Client: What am I starting with, and how does it sit?

Consultant: The target is a gammaproteobacterial phytanoyl-CoA dioxygenase: MPFEEDGFEILESFISCEEIESIKQELAAMECKGGGIRNADKKLSSVTNLVESEKYLSLASTYLSSKAELVRSIVFVKSIENNWLVTWHQDKTVAVSKEFDIPGWGPWSKKDSVLHVQPPVEVLEQMVTFRVHLDESTEENGCLKVIPYSHREGVMSQESIHSYTKSHSAISCVAPLGSALVMRPHVLHASSRAKSTQPRRVLHIEYSSYQLPGGATWA

The binder is this nanobody: QVQLVETGGGSVQAGDSLTLSCAASERNWSSNIMGWYRQVPGKEREPVAALFLSPGSTNYADSVEGRFTISRDNAKNTMYLRMSSLKPEDTAVYYCAADQFFYDELIFSYWGQGTQVTVSS

The predicted pose of the binder on its target:
């Protein structure tokens, strides 16, 4: 699959027009601070229904070649108030229910009783992200850019990211409304400032097949 | 609850410099992204500058680029906005913003109460 080789792929017609309208209607009814909504699957019934459906769980399980579990979901809203360049990075931390002392896990941090940790790369290799476009994704509205194959480098230091991005070409992930960008968490990605003033809404969903140690759960 | 605290606001003359500081109320709290916003009464809050800790990049609004510098003292876990060559149009309430987690799009979960900067001509 292109996903395994490239670290990403684009699926057109990932969600239906009805699913999009349900999510947009709930978003319009909510106060959105700081550019998005964390824990969207716990706050928006339309998101709960989508991420728990057999259709999307089965699709995630296909990408993972094993039974998928929801890790988290987030709605992002790129607007004039939060229109920043998002520099090259990897999504390399996870939230877990308890701390454990196993080599390769760390550093640990805590926010309001929620533990976060950088796991070994093998955990990231058992995760898949769907970035679902609730609006068309274009270069004019600051679409995501990725560097293909960069997930193969594992988790990279700041210096390695800087060096890698100077010597490798990026691809702009333009996609129609209702498409999803499917990616490994640790594929290098970034976004540019939007040139359009229209908001761009994205539903970010993470799934994993990794079995957490010691009875820990995804938080 | 963690609260961001801005300091360093005040009244100055056009051409002067001023440095704003932003620190978290809790000692062990850290962030991956931090930023400054400003708001003129009757207008919407606008972005001024942002700092990403990994890889340590900075962003500036066009209106302040070359005049303002965002920085961080990692030992003190404190962010700064050094404002030089101040103009009357820089008059605003300045807000610090931060988040502990860095995703593909910026979500700032933590905001300060603001500090007034007034620049007289």
């Amino acid at each position: 699959m292109p996903f395994e080789e490239d670290g990403f792929e684009i699926l057109e017609s990932f969600i239906s027009c009805e699913e999009i309208e349900s999510i947009k209607q709930e978003l319009a009814a909510m106060e959105c601070k700081g550019g998005g909504i964390r824990n969207a699957d716990k706050k928006l019934s339309s998101v709960t229904n989508l991420v728990e459906s057999e259709k999307y769980l089965s699709l995630a399980s296909t990408y993972l070649s094993s039974k998928a579990e929801l890790v988290r979901s987030i709605v992002f809203v790129k607007s004039i108030e939060n229109n920043w360049l998002v520099t090259w990075h990897q999504d390399k931390t996870v939230a877990v229910s308890k701390e454990f002392d196993i080599p390769g896990w760390g550093p640990w941090s805590k926010k309001d009783s929620v533990l976060h940790v950088q796991p070994p790369v093998e955990v990231l290799e058992q995760m898949v992200t769907f970035r679902v476009h609730l609006d068309e994704s274009t270069e004019e509205n600051g679409c995501l850019k990725v560097i293909p194959y960069s997930h193969r480098e594992g988790v990279m230091s700041q210096e390695s990211i800087h060096s890698y991005t100077k010597s490798h070409s990026a691809i702009s992930c333009v996609a129609p409304l209702g498409s999803a960008l499917v990616m490994r968490p640790h594929v290098l990605h970034a976004s540019s400032r939007a040139k359009s003033t229209q908001p761009r809404r994205v539903l970010h969903i993470e799934y994993s097949s990794y079995q957490l140690p010691g009875g820990a759960t995804w938080a | 609850q963690v609260q961001l605290v801005e300091t360093g606001g005040g009244s100055v003359q056009a051409g002067d410099s001023l440095t704003l500081s932003c620190a978290a109320s809790e000692r062990n709290w850290s962030s991956n992204i931090m930023g400054w916003y400003r708001q003129v009464p009757g207008k919407e809050r606008e972005p001024v500058a942002a700092l990403f800790l990994s890889p340590g990049s900075t962003n500036y609004a066009d209106s302040v680029e070359g005049r303002f510098t965002i920085s961080r003292d990692n030992a003190k876990n404190t962010m700064y906005l050094r404002m030089s060559s101040l103009k009357p149009e820089d008059t605003a309430v300045y807000y610090c913003a931060a988040d502990q987690f860095f995703y593909d799009e910026l979500i700032f979960s933590y905001w300060g109460q603001g500090t007034q900067v007034t620049v007289s001509s």

Both chains are numbered sequentially, without antibody numbering. Every structure and outcome here is computed, not measured. The binder's CDR3 reaches among the target's strands, meeting Arg38, Phe76, His89 and Arg131, while CDR2 and the framework cover the target loop around Trp84.

Client: Binder Asp104 hydrogen-bonds to target His89 and His189 and pairs with Arg131, near Asp91. Does D104S favour binding or disfavour it?

Consultant: The prediction favours it, so it becomes the reference, our running best. Ser104 hydrogen-bonds to Asp91 while still bonding to both histidines and Arg131. Relieving repulsion between the aspartates probably outweighs the lost salt bridge.

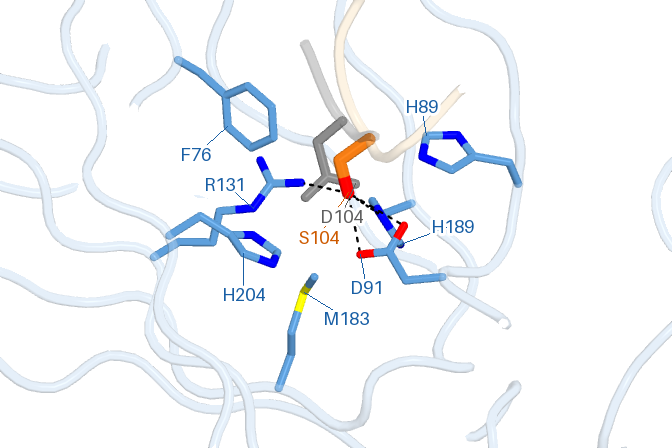
D104S, with the old side chain gray, the new one orange, and target residues including His89, Asp91 and Arg131 blue. Throughout, dashed lines are the polar contacts of just the one model drawn; some don't hold up in repeat predictions, and the text doesn't count them.

Client: Binder Pro55 touches target Gln158, and binder Tyr103 meets Arg72, Asp91, His204 and Glu206. Is binding enhanced by P55S+Y103V?

Consultant: No, predicted binding is essentially unaltered, and the reference stays. Ser55 still touches Gln158, and Val103 rests against Ile74 and His204. The tyrosine seems dispensable here, though the mutations could offset each other.

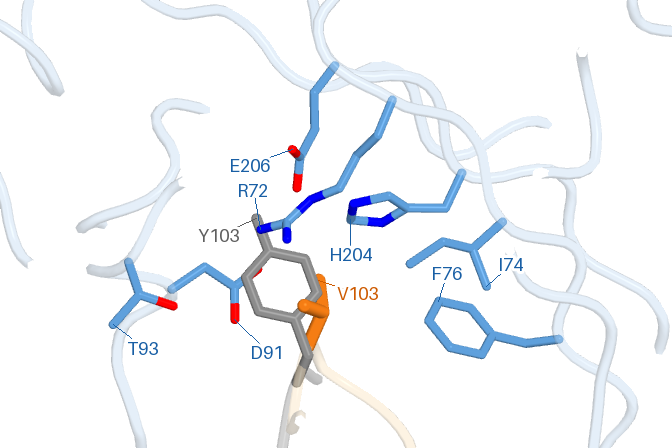
Y103V among target Arg72, Ile74, His204 and Glu206.

Client: Binder Ser104 has those hydrogen bonds and touches target Phe76. Does S104M enhance binding?

Consultant: No, it reduces predicted binding, and no reliable pose emerges. Methionine is longer and lacks the hydroxyl, so it probably fits this polar pocket poorly.

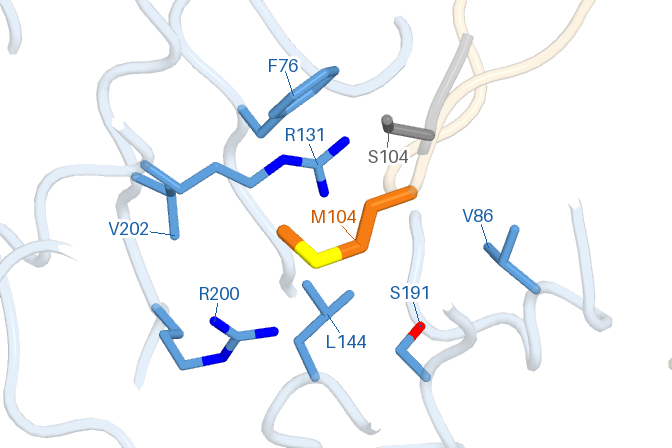
S104M with target Phe76, Val86, Arg131 and Leu144.

Client: Binder Ile107 lies against target Gly36, Arg38 and Phe76. Would ordering I107K give me a better binder?

Consultant: No, a far worse one is predicted, with no trustworthy placement. Lysine presumably spoils a nonpolar contact and brings positive charge near Arg38.

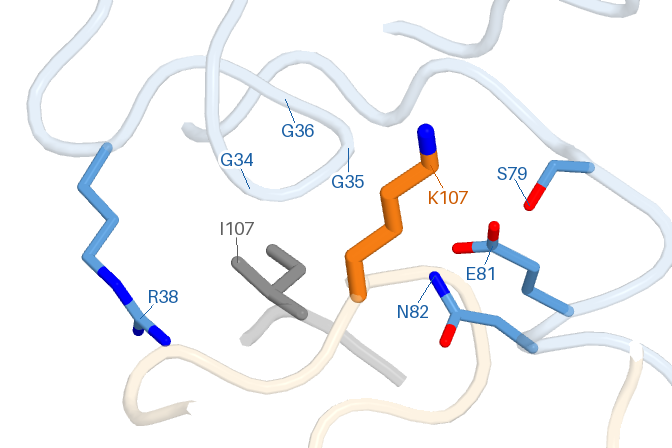
I107K near target Gly34, Gly35, Gly36 and Arg38.

Client: Binder Phe101 leans on target Arg38 and hydrogen-bonds to it through the backbone. Does F101P favour binding or disfavour it?

Consultant: The prediction disfavours it and leaves the pose uncertain. Proline removes the aromatic ring and restricts the backbone, which may distort CDR3.

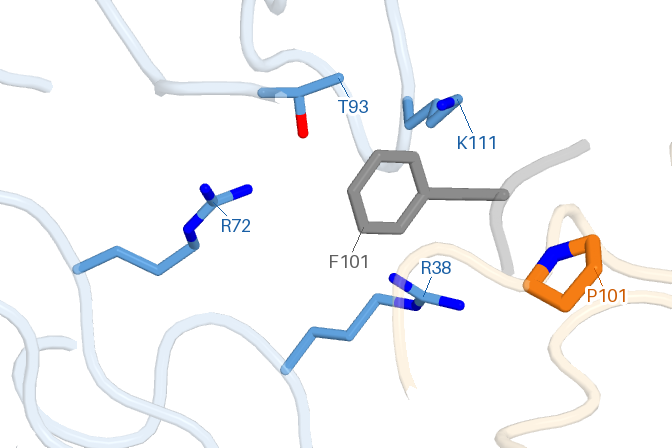
F101P laid onto the reference's pose, near target Arg38, Arg72 and Lys111.

Client: Binder Gln100 touches target Lys111. Is binding enhanced by Q100R?

Consultant: No, predicted binding is diminished. Arg100 still touches Lys111, and that closeness of like charges may be the cost.

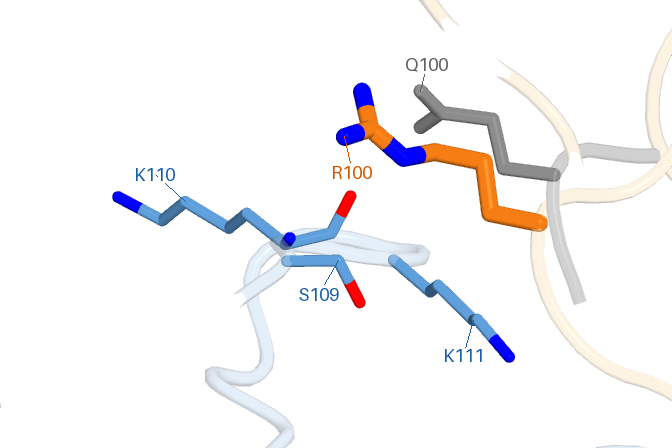
Q100R beside target Ser109, Lys110 and Lys111.

Client: Binder Asn59 sits against target Trp84 and hydrogen-bonds to the Leu85 backbone. Does N59W enhance binding?

Consultant: No, it reduces modelled binding. Trp59 touches both residues but loses the hydrogen bond, which extra bulk apparently cannot replace.

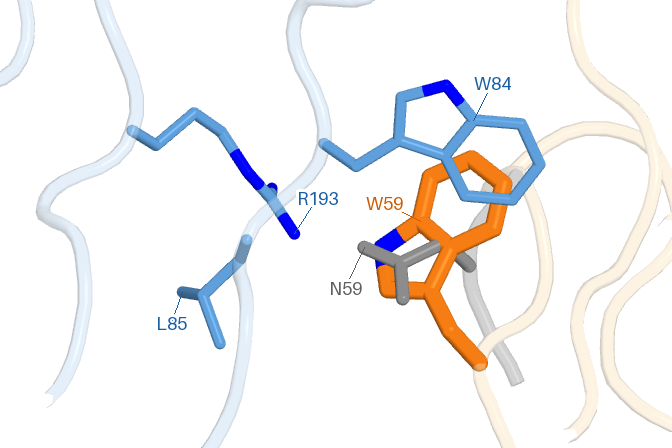
N59W with target Trp84, Leu85 and Arg193.

Client: Binder Leu106 contacts target Trp84, and its backbone bonds to Asn82. Would ordering L106I give me a better binder?

Consultant: Yes, a better one is predicted, and it joins D104S in the reference. Ile106 keeps both contacts and adds target Val86. Branching nearer the backbone may suit this hydrophobic patch.

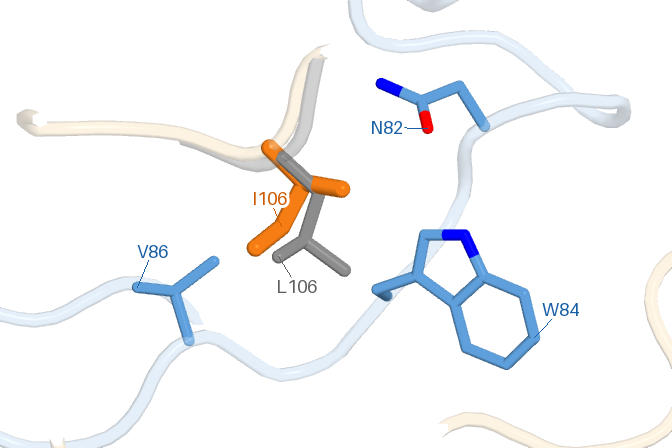
L106I against target Asn82, Trp84 and Val86.

Client: Binder Tyr103 now hydrogen-bonds to target Arg72 and Glu206 and touches Ile74 and Asp91. Does Y103S favour binding or disfavour it?

Consultant: Neither, it seems from the prediction, so the reference stands. Ser103 touches Phe76 instead, while binder Glu105 gains a salt bridge to target Lys78. Such adjustments may compensate for the missing ring.

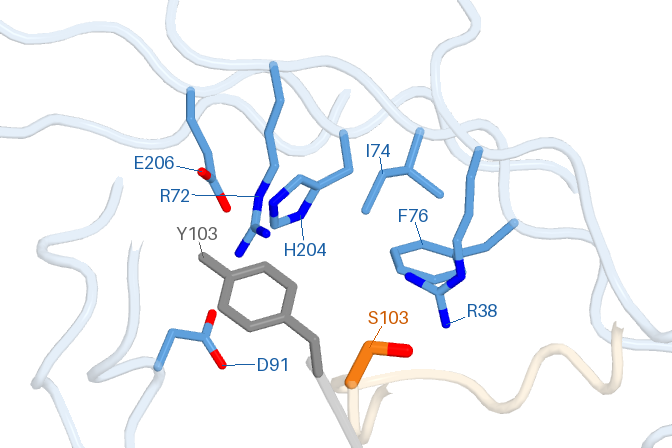
Y103S among target Arg72, Ile74, Phe76 and Glu206.

Client: Starting from that same tyrosine, is binding enhanced by Y103W?

Consultant: No, it is diminished in the model. Trp103 lies against target Arg72, Ile74 and Phe76 without the tyrosine's hydrogen bonds, and binder residues 101, 102 and 104 lose contacts. Since serine is tolerated without those bonds, crowding is the likelier cause.

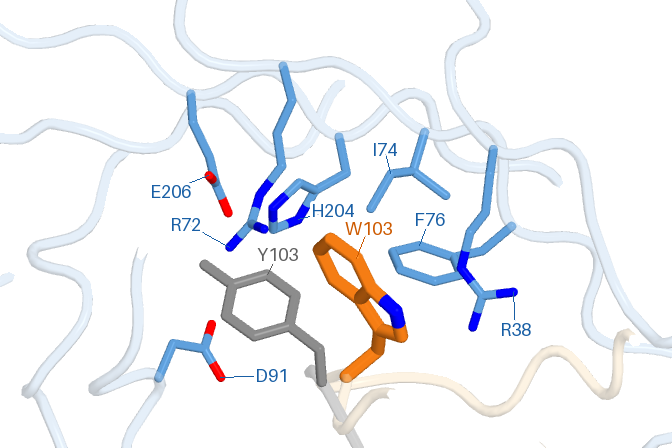
Y103W with target Arg72, Ile74, Phe76 and Asp91.

Client: Binder Ser54 only grazes target Gln158, and binder Ser109 is marginally in reach of Arg38 and Lys111. Does S54G+S109A enhance binding?

Consultant: Yes, it enhances predicted binding, and both mutations enter the reference. Neither new residue makes much contact, but the pose shifts. In CDR1, Trp29 meets target Lys111, and Ser30 forms backbone hydrogen bonds with Lys110 and Lys111. That may explain the gain, though neither mutation can be credited alone.

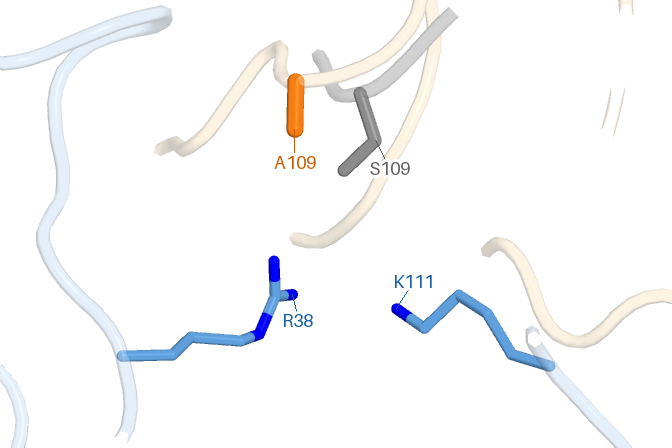
S109A near target Arg38 and Lys111.

Client: Binder Ser57 just brushes target Thr87. Would ordering S57R give me a better binder?

Consultant: No, expect a far worse one. Arg57 presses against Thr87, the pose moves, and those CDR1 contacts disappear. The long side chain may push the binder out of position.

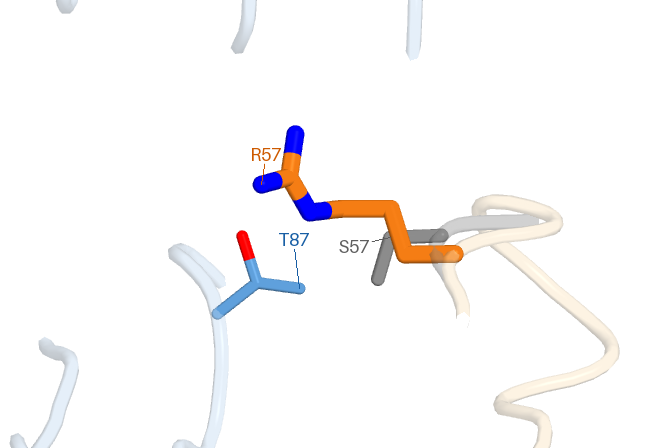
S57R beside target Thr87.

Client: Binder Gln100 now hydrogen-bonds to target Arg38 and Lys111. Binder Tyr103 touches Asp91, Thr129, Met183, Pro185 and His204, its backbone bonding to Asp91 and Arg131. Does Q100D+Y103T favour binding or disfavour it?

Consultant: The prediction strongly disfavours it. Asp100 forms a salt bridge with Arg38 and Thr103 keeps the backbone bonds, but contact with Thr129, Met183 and Pro185 goes, as does part of CDR1's hold. This round alone cannot divide the blame.

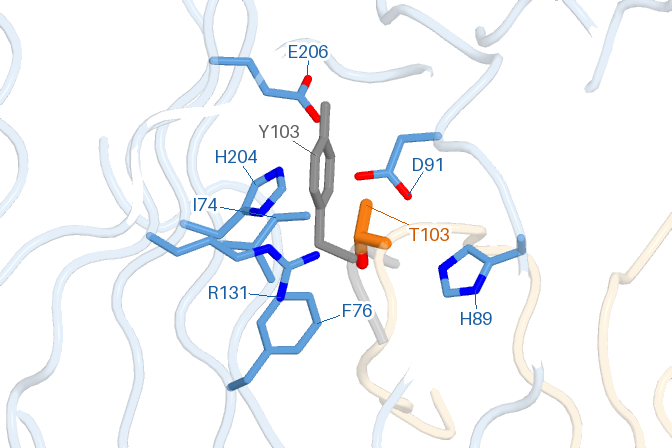
Y103T from the paired mutations, with target Phe76, Asp91, Arg131 and His204.

Client: With that tyrosine as the only residue replaced, is binding enhanced by Y103T?

Consultant: No, predicted binding is diminished. Thr103 hydrogen-bonds to target Arg131 and His204 but misses Thr129 and Pro185, so the shifted pose seems to need the ring more than the earlier one does. The pair fares worse still, suggesting that Q100D adds harm despite its salt bridge.

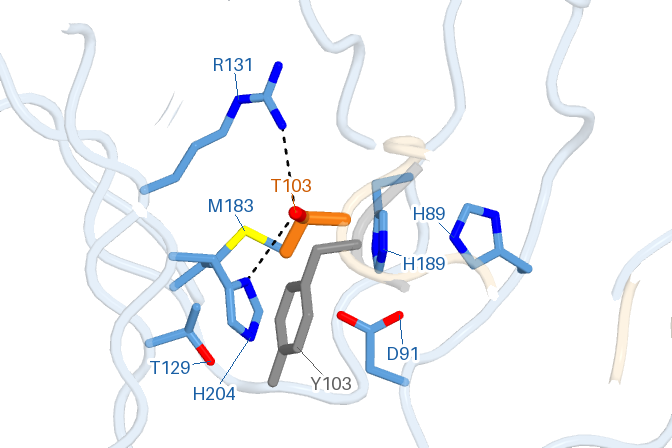
Y103T alone, among target Asp91, Thr129, Arg131, Met183 and His204.

Client: Binder Asn32 has no lasting target contact, while binder Ile107 still rests on target Gly36, Arg38 and Phe76. Does N32Y+I107L enhance binding?

Consultant: No, it greatly reduces predicted binding. Tyr32 finds no steady partner either, and Leu107 touches Gly35, Gly36 and Arg38 but leaves Phe76. The pose shifts and CDR1 loses its hold on Lys110 and Lys111. Either mutation could be responsible.

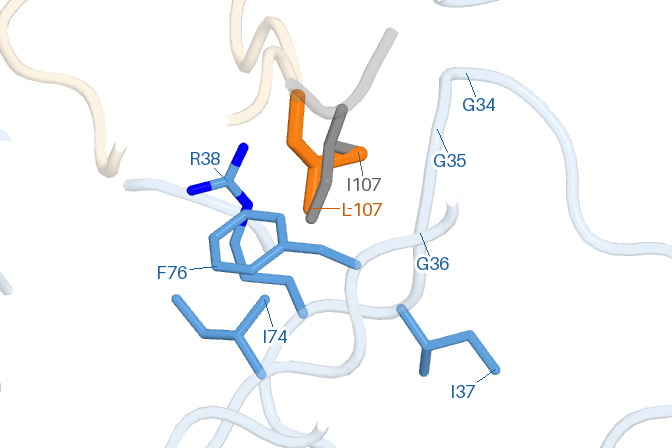
I107L with target Gly35, Gly36, Arg38 and Phe76.

Client: Which design comes out best overall?

Consultant: S54G+D104S+L106I+S109A, predicted to bind far better than the start, with a confidently modelled interface: QVQLVETGGGSVQAGDSLTLSCAASERNWSSNIMGWYRQVPGKEREPVAALFLGPGSTNYADSVEGRFTISRDNAKNTMYLRMSSLKPEDTAVYYCAADQFFYSEIIFAYWGQGTQVTVSS

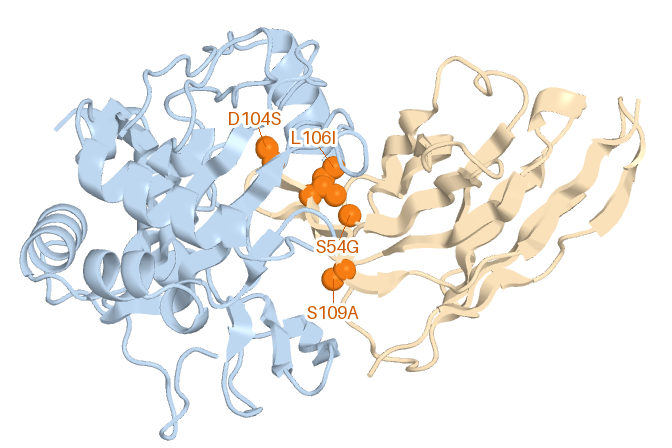
The final complex, with the target pale blue, the binder pale orange, and side chains that differ from the start as orange spheres.

Client: So what does this target want from a binder?

Consultant: The predictions favour a CDR3 fitted closely among the target's strands. They prefer small, polar serine at binder position 104, near target His89, and isoleucines at 106, against Trp84 and Val86, and at 107, against Gly36 and Phe76. Neutral glutamine suits position 100, beside Arg38 and Lys111. Tyrosine suits 103 in the final pose, although smaller residues are tolerated in the earlier one.

Binder Phe101 and Phe102 supply aromatic contacts, while Asp99 and Glu105, never varied, pair with target arginines. Outside CDR3, the models favour Asn59 bonding to the target's Leu85 backbone, and the pose with Gly54 and Ala109 that brings CDR1 onto Lys110 and Lys111.

They argue against positive charge at binder positions 57, 100 and 107, probably aspartate at 100, proline at 101, tryptophan at 59 or 103, and aspartate or methionine at 104.